# Design review: a minibinder against a HicB antitoxin

A methionine lay on a strand in the middle of this site, with aromatic side chains nearby and charged residues around the rim. It belongs to the target, a HicB family antitoxin from a Rhodocyclales toxin-antitoxin system. All structures here, and all verdicts on whether binding rose, fell or held, came from computation rather than measurement.

Target sequence: MSNELEHRGYKGSVEYNSEDRILFGKVLFIDSLLMYHGATVDEIEAAFRETVDSYLQHCEATGKQPNKPYSGSFNVRVGAERHRAAAQLAYRKGCSLNEVVCQALDGCLANEAPETAEDPCVDAPHASTPAEYRPLRREVA

Starting binder, 63 residues: SREELQEKIYKLARKFYREFKKSPDKEALKAELKKEVAALIRKYGEDDEDILYYFLYFIEKIN

The two are predicted to dock like this:
């Protein structure tokens, strides 16, 4: 549902300020700040593509590995309470803290974009007892 | 942190670009923004030369 620019596997934001009639943005989901701007849709789209191309050229010229969106690794600060509880759960289950975090993310993401297997959640219409029950619109059916 | 530094640079550049568009002395505003970004980098103790490099690429694209 997001309106994002895309070029060579990178995504970019667009912010519009109607008071000044300017478009501004940055490349998303990477560890470097790459900004661009334009006065028109065509201009900012071209600026985004040029920015991504220049980034990749710089990485190649300097022997650096380009940072890719969605690397699967990121840093968070969850607070001591959540950290402790997650570590204790990992210990009880005999799994890593990383595995606990991945399971939590899977659960959260299933609620926001349920394109995969449906959880038979109690408070959802597709929380039926039959294991083979297809929720409201199992698009694969 | 690096993420905080970069967020501050982004917000600063966005505010600056609005003033830059209206300014009769664009080189003076570019120089001022460069100074402010350098001060931010120093304040955060980041020595990542790529942060400065990508910023300089951006500012040289402003007409």
């Amino acid at each position: 549902m997001s309106n994002e620019l895309e070029h060579r596997g990178y995504k970019g934001s667009v912010e519009y300020n109607s008071e000044d009639r300017i478009l501004f943005g940055k490349v998303l989901f990477i560890d470097s700040l790459l900004m661009y701007h334009g006065a028109t849709v065509d201009e900012i789209e071209a600026a985004f593509r040029e920015t991504v191309d220049s980034y990749l050229q710089h990485c190649e010229a300097t022997g650096k590995q380009p940072n890719k969106p969605y690397s699967g690794s990121f840093n968070v600060r969850v607070g001591a309470e959540r950290h402790r509880a997650a570590a204790q759960l990992a210990y009880r289950k005999g799994c890593s803290l990383n595995e606990v975090v991945c399971q939590a993310l899977d659960g959260c993401l299933a609620n926001e974009a349920p394109e995969t297997a449906e959880d038979p959640c109690v408070d959802a219409p597709h929380a039926s007892t039959p294991a083979e029950y297809r929720p409201l619109r199992r698009e694969v059916a | 942190s690096r993420e905080e530094l970069q967020e501050k640079i982004y917000k600063l550049a966005r505010k600056f670009y609005r003033e830059f568009k209206k300014s009769p002395d664009k080189e003076a505003l570019k120089a001022e923004l460069k100074k402010e970004v350098a001060a931010l980098i120093r304040k955060y103790g980041e020595d990542d030369e790529d942060i400065l490099y990508y910023f300089l690429y951006f500012i040289e694209k402003i007409n």

The binder's first helix lay across the target's Phe24, Leu33 and Met35, while its third reached from Met35 to the target helix bearing Ser54, Tyr55 and His58. Below, swapped residues always belong to the binder, and the partners they contact belong to the target.

## Arg2His + Arg14Gln + Glu19Asp + Lys61Arg

Arg2 hydrogen-bonded to the backbone of the target's Asp31, and Arg14 paired with Glu15 while resting on Phe24. Lys61 grazed His37 and Glu50, and Glu19 had no steady partner. With these swaps included, the binder was predicted to track the starting design closely, so the start remained the running best.

His2 kept the backbone bond, Gln14 kept only Phe24, and Arg61 made a backbone hydrogen bond to His37. Gains and losses may have canceled.

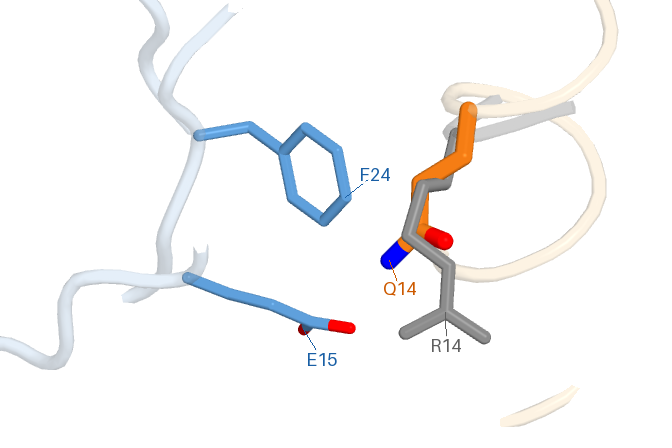
Arg14Gln beside the target's Glu15 and Phe24, with the old side chain gray, the new one orange and target residues blue. These views use one predicted model apiece and draw its polar contacts as dashes; the text goes by what most predictions agree on, which may be fewer bonds.

## Glu3Gln + Gln6Met + Lys11Arg + Arg14Gln

Glu3 and Lys11 had no steady partners. Gln6 hydrogen-bonded to the backbone of the target's Asp31 and Leu33, and Arg14 contacted Glu15 and Phe24. Taken together, the swaps appeared to favor binding in the model, and this variant became the running best.

Met6 lay along Asp31, Ser32 and Leu33, while Gln3 brushed Ile30 and Asp31. Arg11 took over the salt bridge to Glu15, which Gln14 now hydrogen-bonded. A flexible, nonpolar methionine plausibly suits the leucine-bearing loop, though no swap was isolated.

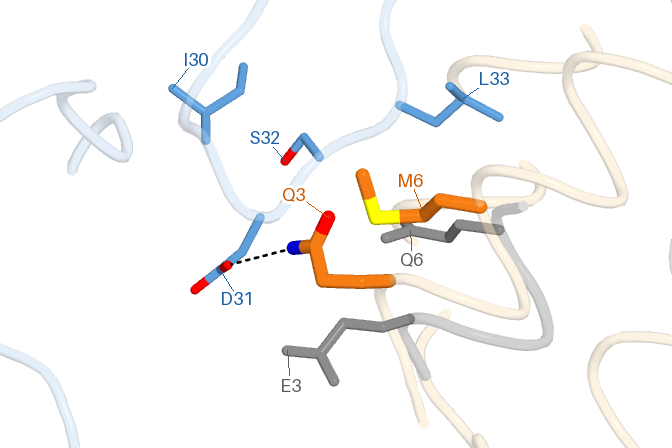
Gln6Met and Glu3Gln by the target's Ile30, Asp31, Ser32 and Leu33.

## Ile9Val + Arg11Glu + Lys35Gly + Asp50Glu

Ile9 rested on the target's Leu33, Arg11 paired with Glu15, and Asp50 bonded to Ser32 and Lys64. Lys35 had no steady partner. Predicted affinity was retained at about the level of the running best, which stayed in place.

Val9 and the binder's Glu50 preserved their predecessors' contacts. Glu11 lost the salt bridge, suggesting that this pairing was dispensable here.

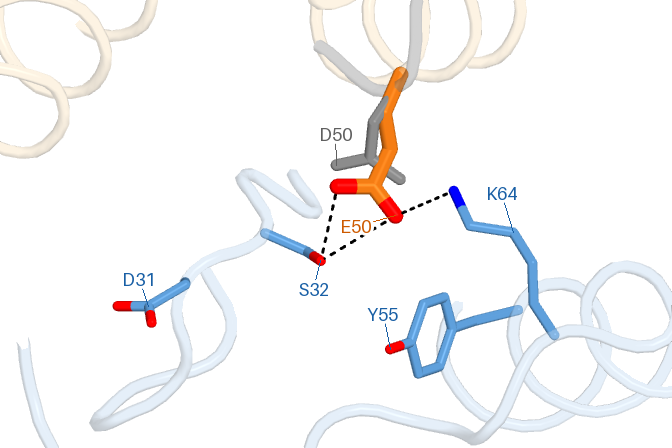
Asp50Glu with the target's Asp31, Ser32, Tyr55 and Lys64.

## Tyr17Val + Tyr54Ser + Phe58Val + Lys61His

Tyr17 covered the target's Asp20, Ile22, Phe24 and His37, and Tyr54 covered Ser32, Leu34, Tyr55 and His58. Phe58 spanned Phe24 and Met35 through His37, while Lys61 paired with Glu50. This variant's predicted grip was looser than before, and it was dropped.

Val58 reached only Met35. The binder's Ser54 kept Leu34 and bonded to the Leu33 backbone but left the target helix, Val17 lost Asp20, and His61 lost the salt bridge. Small side chains probably could not cover what the rings had.

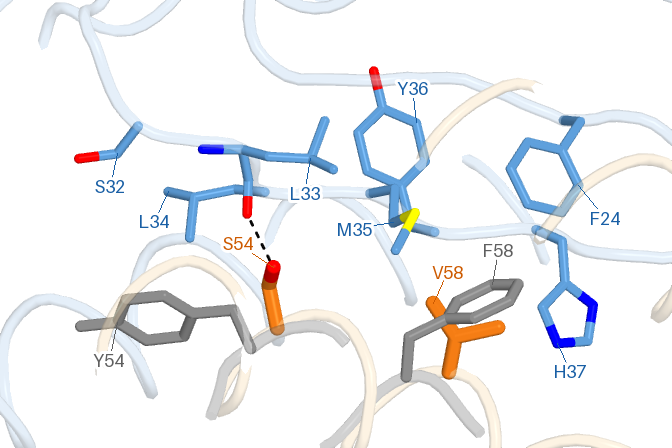
Tyr54Ser and Phe58Val against the target's Phe24 and Ser32 through His37.

## Tyr10Glu + Asp50Glu + Phe55Asn + Tyr57Pro

Tyr10 hydrogen-bonded to the target's Glu15 and lay over Gly25, Lys26 and Met35. Asp50 bonded to Ser32 and Lys64, Phe55 touched Met35, and Tyr57 engaged Ser54. Carrying these swaps, the binder was expected to underperform the running best.

Glu10 gained a salt bridge to Lys26 and Asn55 bonded to the target's backbone, but Pro57 lost contact. The new polar links apparently did not repay the lost rings, and proline may also have strained the helix.

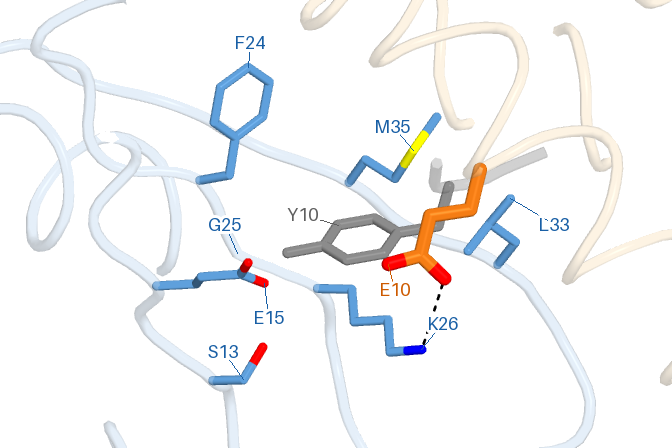
Tyr10Glu among the target's Glu15, Phe24, Gly25, Lys26 and Met35.

## Gln3Ile + Arg18His + Phe55Trp + Phe58Asn

Gln3 barely reached the target, and Arg18 paired with its Glu19 and Asp20. Phe55 and Phe58 both rested on Met35, with Phe58 extending to Phe24, Tyr36 and His37. As a set, the swaps appeared to disfavor computed binding.

Asn58 offered only a hydrogen bond to the Met35 backbone, Trp55 made no steady contact, and His18 traded salt bridges for a hydrogen bond. Uncovering the nonpolar surface around Met35 was a likely cost.

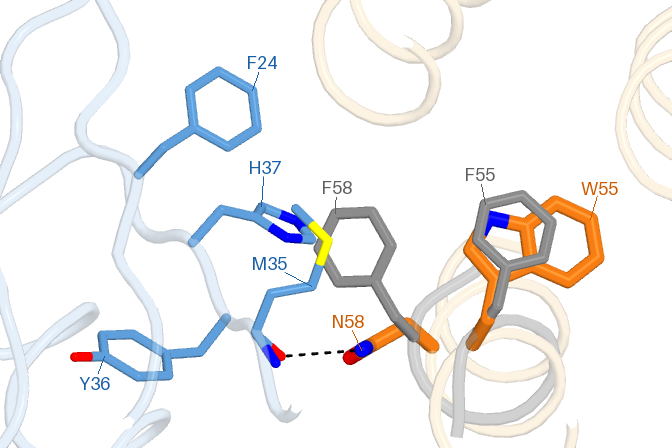
Phe58Asn and Phe55Trp near the target's Phe24, Met35, Tyr36 and His37.

## Arg2Asn + Ile9Met + Phe58Glu + Lys61Asn

Arg2 held the target's Asp31, Ile9 touched Leu33, Phe58 covered the patch around Met35, and Lys61 paired with Glu50. Modelled affinity was diminished versus the running best.

Met9 kept Leu33, but Asn2 and Asn61 lost their partners. Glu58 touched Met35 and hydrogen-bonded to His37 while giving up Phe24 and Tyr36. A carboxylate seems a poor substitute for a ring here, although the other losses could have contributed.

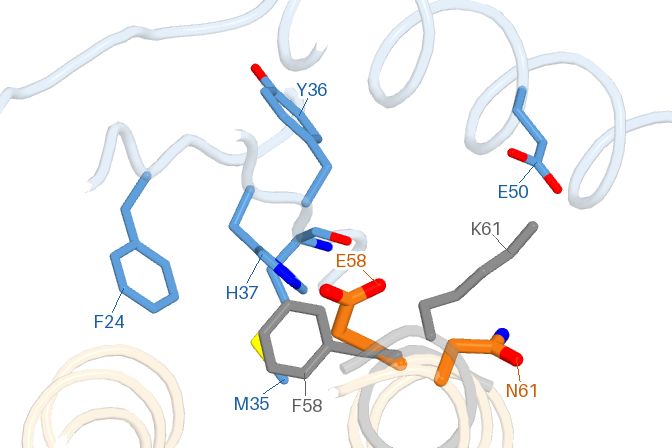
Phe58Glu and Lys61Asn with the target's Phe24, Met35, Tyr36, His37 and Glu50.

## Arg2Lys + Gln14Asn + Arg18Lys + Tyr53Asn

Arg2 engaged the target's Asp31, Gln14 contacted Glu15 and Phe24, and Arg18 paired with Glu19 and Asp20. Tyr53 leaned on and hydrogen-bonded to His58. The variant's computed hold on the target was looser than the running best's.

Lys2 added a salt bridge to Asp31, and Asn14 moved its hydrogen bond to Asn17. Lys18 lost its salt bridges and Asn53 lost His58. Even chemically similar swaps may matter when they shorten a side chain's reach.

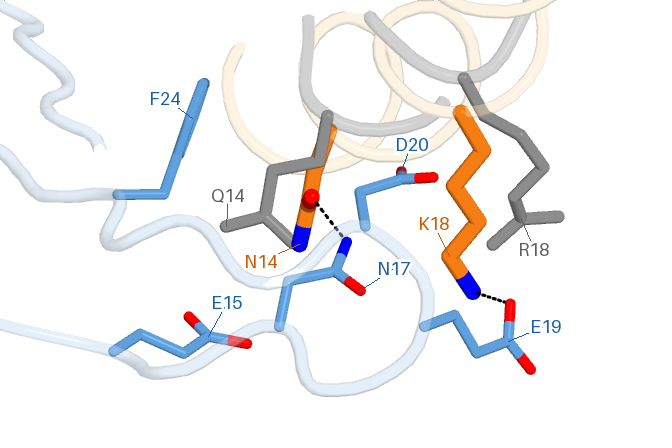
Gln14Asn and Arg18Lys near the target's Glu15, Asn17, Glu19, Asp20 and Phe24.

## Arg2Ile + Arg11Glu + Asp50Ser + Lys61Pro

Arg2 bonded to the target's Asp31 backbone, while Arg11, Asp50 and Lys61 paired with Glu15, Lys64 and Glu50, respectively. With this combination, the binder was predicted to fall far short of the running best.

Ile2 merely touched Asp31, Ser50 hydrogen-bonded to Lys64, and the salt bridges disappeared. Since Arg11Glu had been tolerated earlier, suspicion fell on the other swaps, including a proline that could disturb the end of the helix.

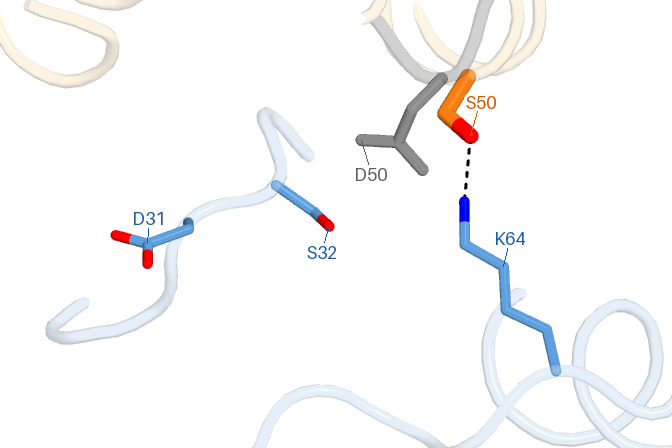
Asp50Ser beside the target's Asp31, Ser32 and Lys64.

## Met6Val + Tyr10Phe + Tyr17Phe + Lys61Ser

Met6 lay along the target's Asp31 through Leu33. Tyr10 hydrogen-bonded to Glu15, Tyr17 reached from Asp20 to His37, and Lys61 paired with Glu50. Jointly, these swaps appeared to weaken predicted binding.

Both phenylalanines stayed well packed, but Phe10 could not hydrogen-bond to Glu15 and Phe17 lost Asp20. Val6 kept only Leu33, and Ser61 lost Glu50. The tyrosine hydroxyls may matter, but so may the shortened side chains.

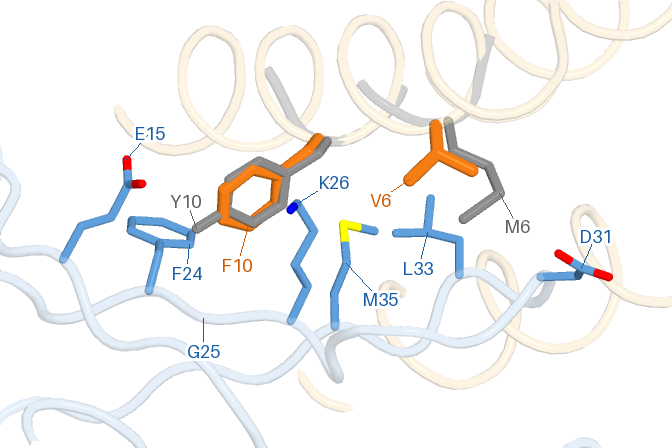
Tyr10Phe and Met6Val with the target's Glu15, Phe24, Lys26, Asp31, Leu33 and Met35.

## Glu7Trp + Ala13Asn + Lys21Asn + Tyr57Asn

Glu7 paired with the target's Lys26, Ala13 sat against Met35, and Tyr57 engaged Ser54. Lys21 had no steady partner. Predicted affinity fell far below that of the running best.

The model could not place this binder reliably, so no contacts explain the result. One guess is that asparagine crowded the close approach between position 13 and Met35.

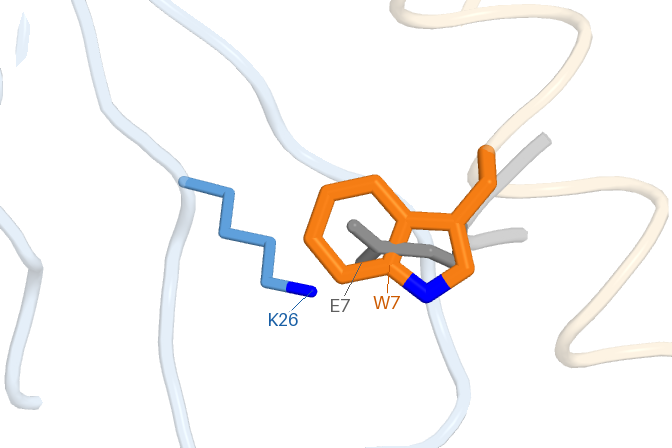
Glu7Trp and the target's Lys26.

## Glu4Met + Leu12Phe + Lys22Asn + Lys61Arg

Of these residues, only Lys61 had a steady partner, the target's Glu50. The variant's predicted grip was tighter than before, and it became the running best.

Arg61 kept the salt bridge and added a backbone hydrogen bond to His37, while the other new residues stayed off the target. Holding both partners may have helped. However, Lys61Arg had also appeared in the neutral first variant, without the salt bridge, and the other swaps could have acted through the binder's fold.

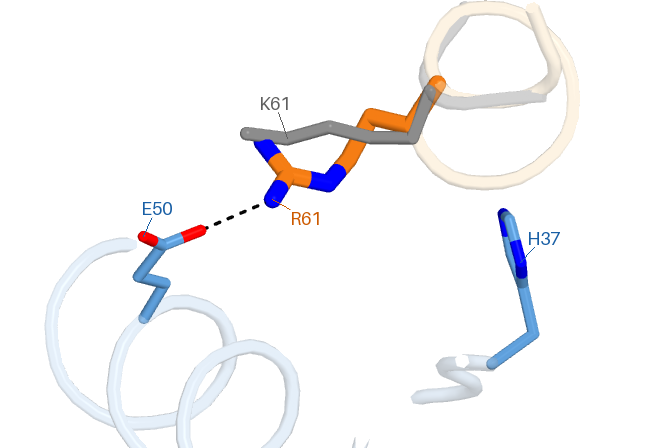
Lys61Arg with the target's His37 and Glu50.

## Gln3Met + Glu7Asp + Tyr17Ala + Tyr54Arg

Gln3 brushed the target's Ile30 and Asp31, and Glu7 paired with Lys26. Tyr17 covered Asp20, Ile22, Phe24 and His37, and Tyr54 rested on Leu34 and Tyr55. With these swaps present, the binder was expected to trail the running best by a wide margin.

Ala17 retained only Phe24, and the shorter Asp7 scarcely reached Lys26. Arg54 still lay on Leu34 and Tyr55 and added Leu33, so the clearest losses were on the first helix.

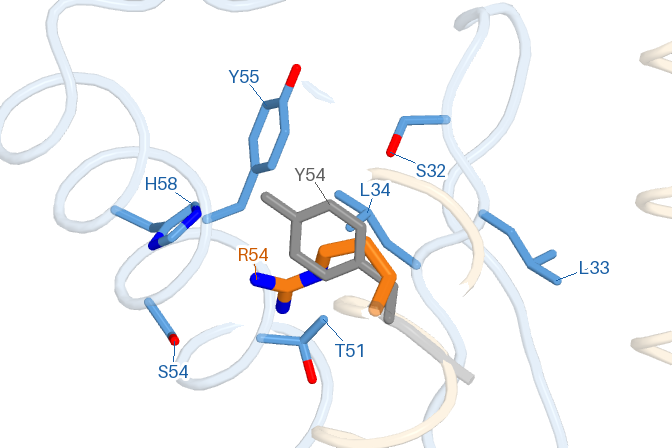
Tyr54Arg among the target's Ser32, Leu33, Leu34, Tyr55 and His58.

## Gln3Arg + Glu7Gln + Arg11Met + Arg61Asn

Gln3 was marginal, whereas Glu7, Arg11 and Arg61 paired with the target's Lys26, Glu15 and Glu50, respectively. Together, the swaps appeared to disfavor modelled binding strongly.

Those salt bridges all vanished, as did the backbone bond to His37, and Arg3 found no partner. Charge pairing probably mattered collectively, even though position 11 had tolerated change.

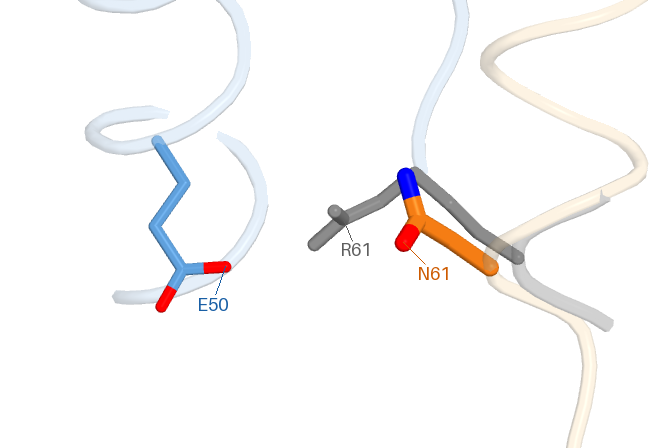
Arg61Asn and the target's Glu50.

## Arg2Lys + Tyr10Ser + Tyr53Val + Phe55Val

Arg2 bonded to the target's Asp31 backbone. Tyr10 covered Phe24 through Lys26 and Met35, hydrogen-bonding to Glu15 and the Gly25 backbone. Tyr53 engaged His58, and Phe55 touched Met35. Computed affinity was greatly diminished versus the running best.

Lys2 gained a salt bridge and both valines kept their packing partners, though Val53 lost the hydrogen bond. Ser10 only skimmed the strands, making the missing ring the likeliest cause.

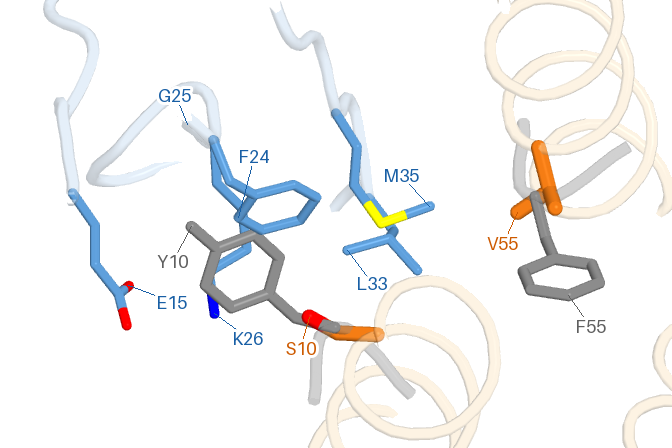
Tyr10Ser and Phe55Val over the target's Glu15, Phe24, Gly25, Lys26, Leu33 and Met35.

## Arg11Ile + Ala13Phe + Gln14Arg + Arg18Glu

Arg11 and Gln14 engaged the target's Glu15, Ala13 sat on Met35, and Arg18 paired with Asp20. This variant's predicted grip was far looser than before.

Arg14 replaced the Glu15 salt bridge that Ile11 lost, but Glu18 put a negative charge beside Glu19 and Asp20. Phe13 touched Phe24 instead of Met35, and the binder's Tyr10 and Tyr17 each lost some packing. Repulsion and crowding were both plausible.

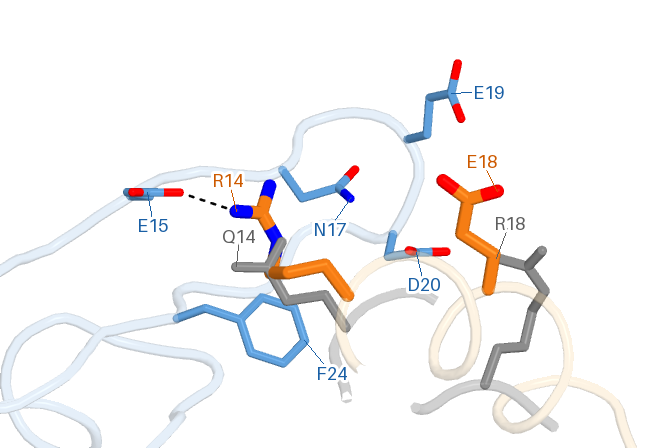
Gln14Arg and Arg18Glu near the target's Glu15, Asn17, Glu19, Asp20 and Phe24.

## What this target wants from a binder

The best design carried Glu3Gln + Gln6Met + Lys11Arg + Arg14Gln and Glu4Met + Leu12Phe + Lys22Asn + Lys61Arg. It was predicted to bind far better than the start, with a confidently modelled interface.

Final binder: SRQMLMEKIYRFAQKFYREFKNSPDKEALKAELKKEVAALIRKYGEDDEDILYYFLYFIERIN

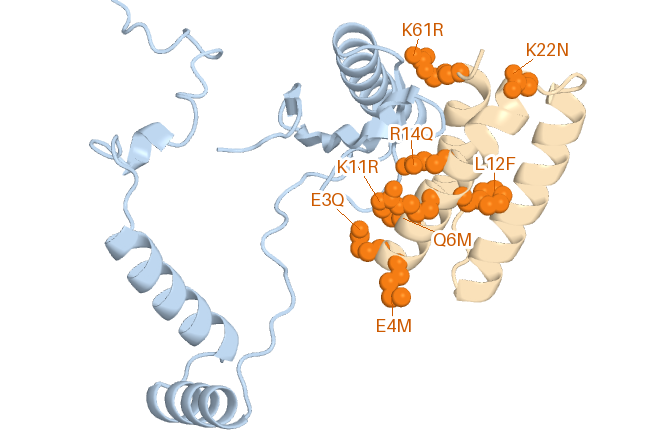
The final complex, with the target pale blue, the binder pale orange and side chains that differ from the start shown as orange spheres.

Because swaps always came in groups, each positional preference is an inference. The predictions favor aromatic cover over the target's Phe24, Met35 and His37, supplied by the binder's Tyr10, Tyr17 and Phe58, with a small Ala13 and with Phe55 beside Met35. They also favor Met6 along the Leu33 loop, an aliphatic residue at position 9, and tyrosines at 53, 54 and 57 against the target helix.

Around the rim, the predictions favor side chains long enough to reach complementary partners: the binder's Glu7 for the target's Lys26, Arg18 for Asp20, and Arg61 for Glu50 and His37. The binder's Arg11 and Gln14 suited Glu15, though position 11 was forgiving, and position 50 accepted either acid.

The predictions disfavor replacing the central rings with small or polar residues, enlarging position 13, putting proline in the third helix, placing an acid at position 18, and removing several salt bridges at once.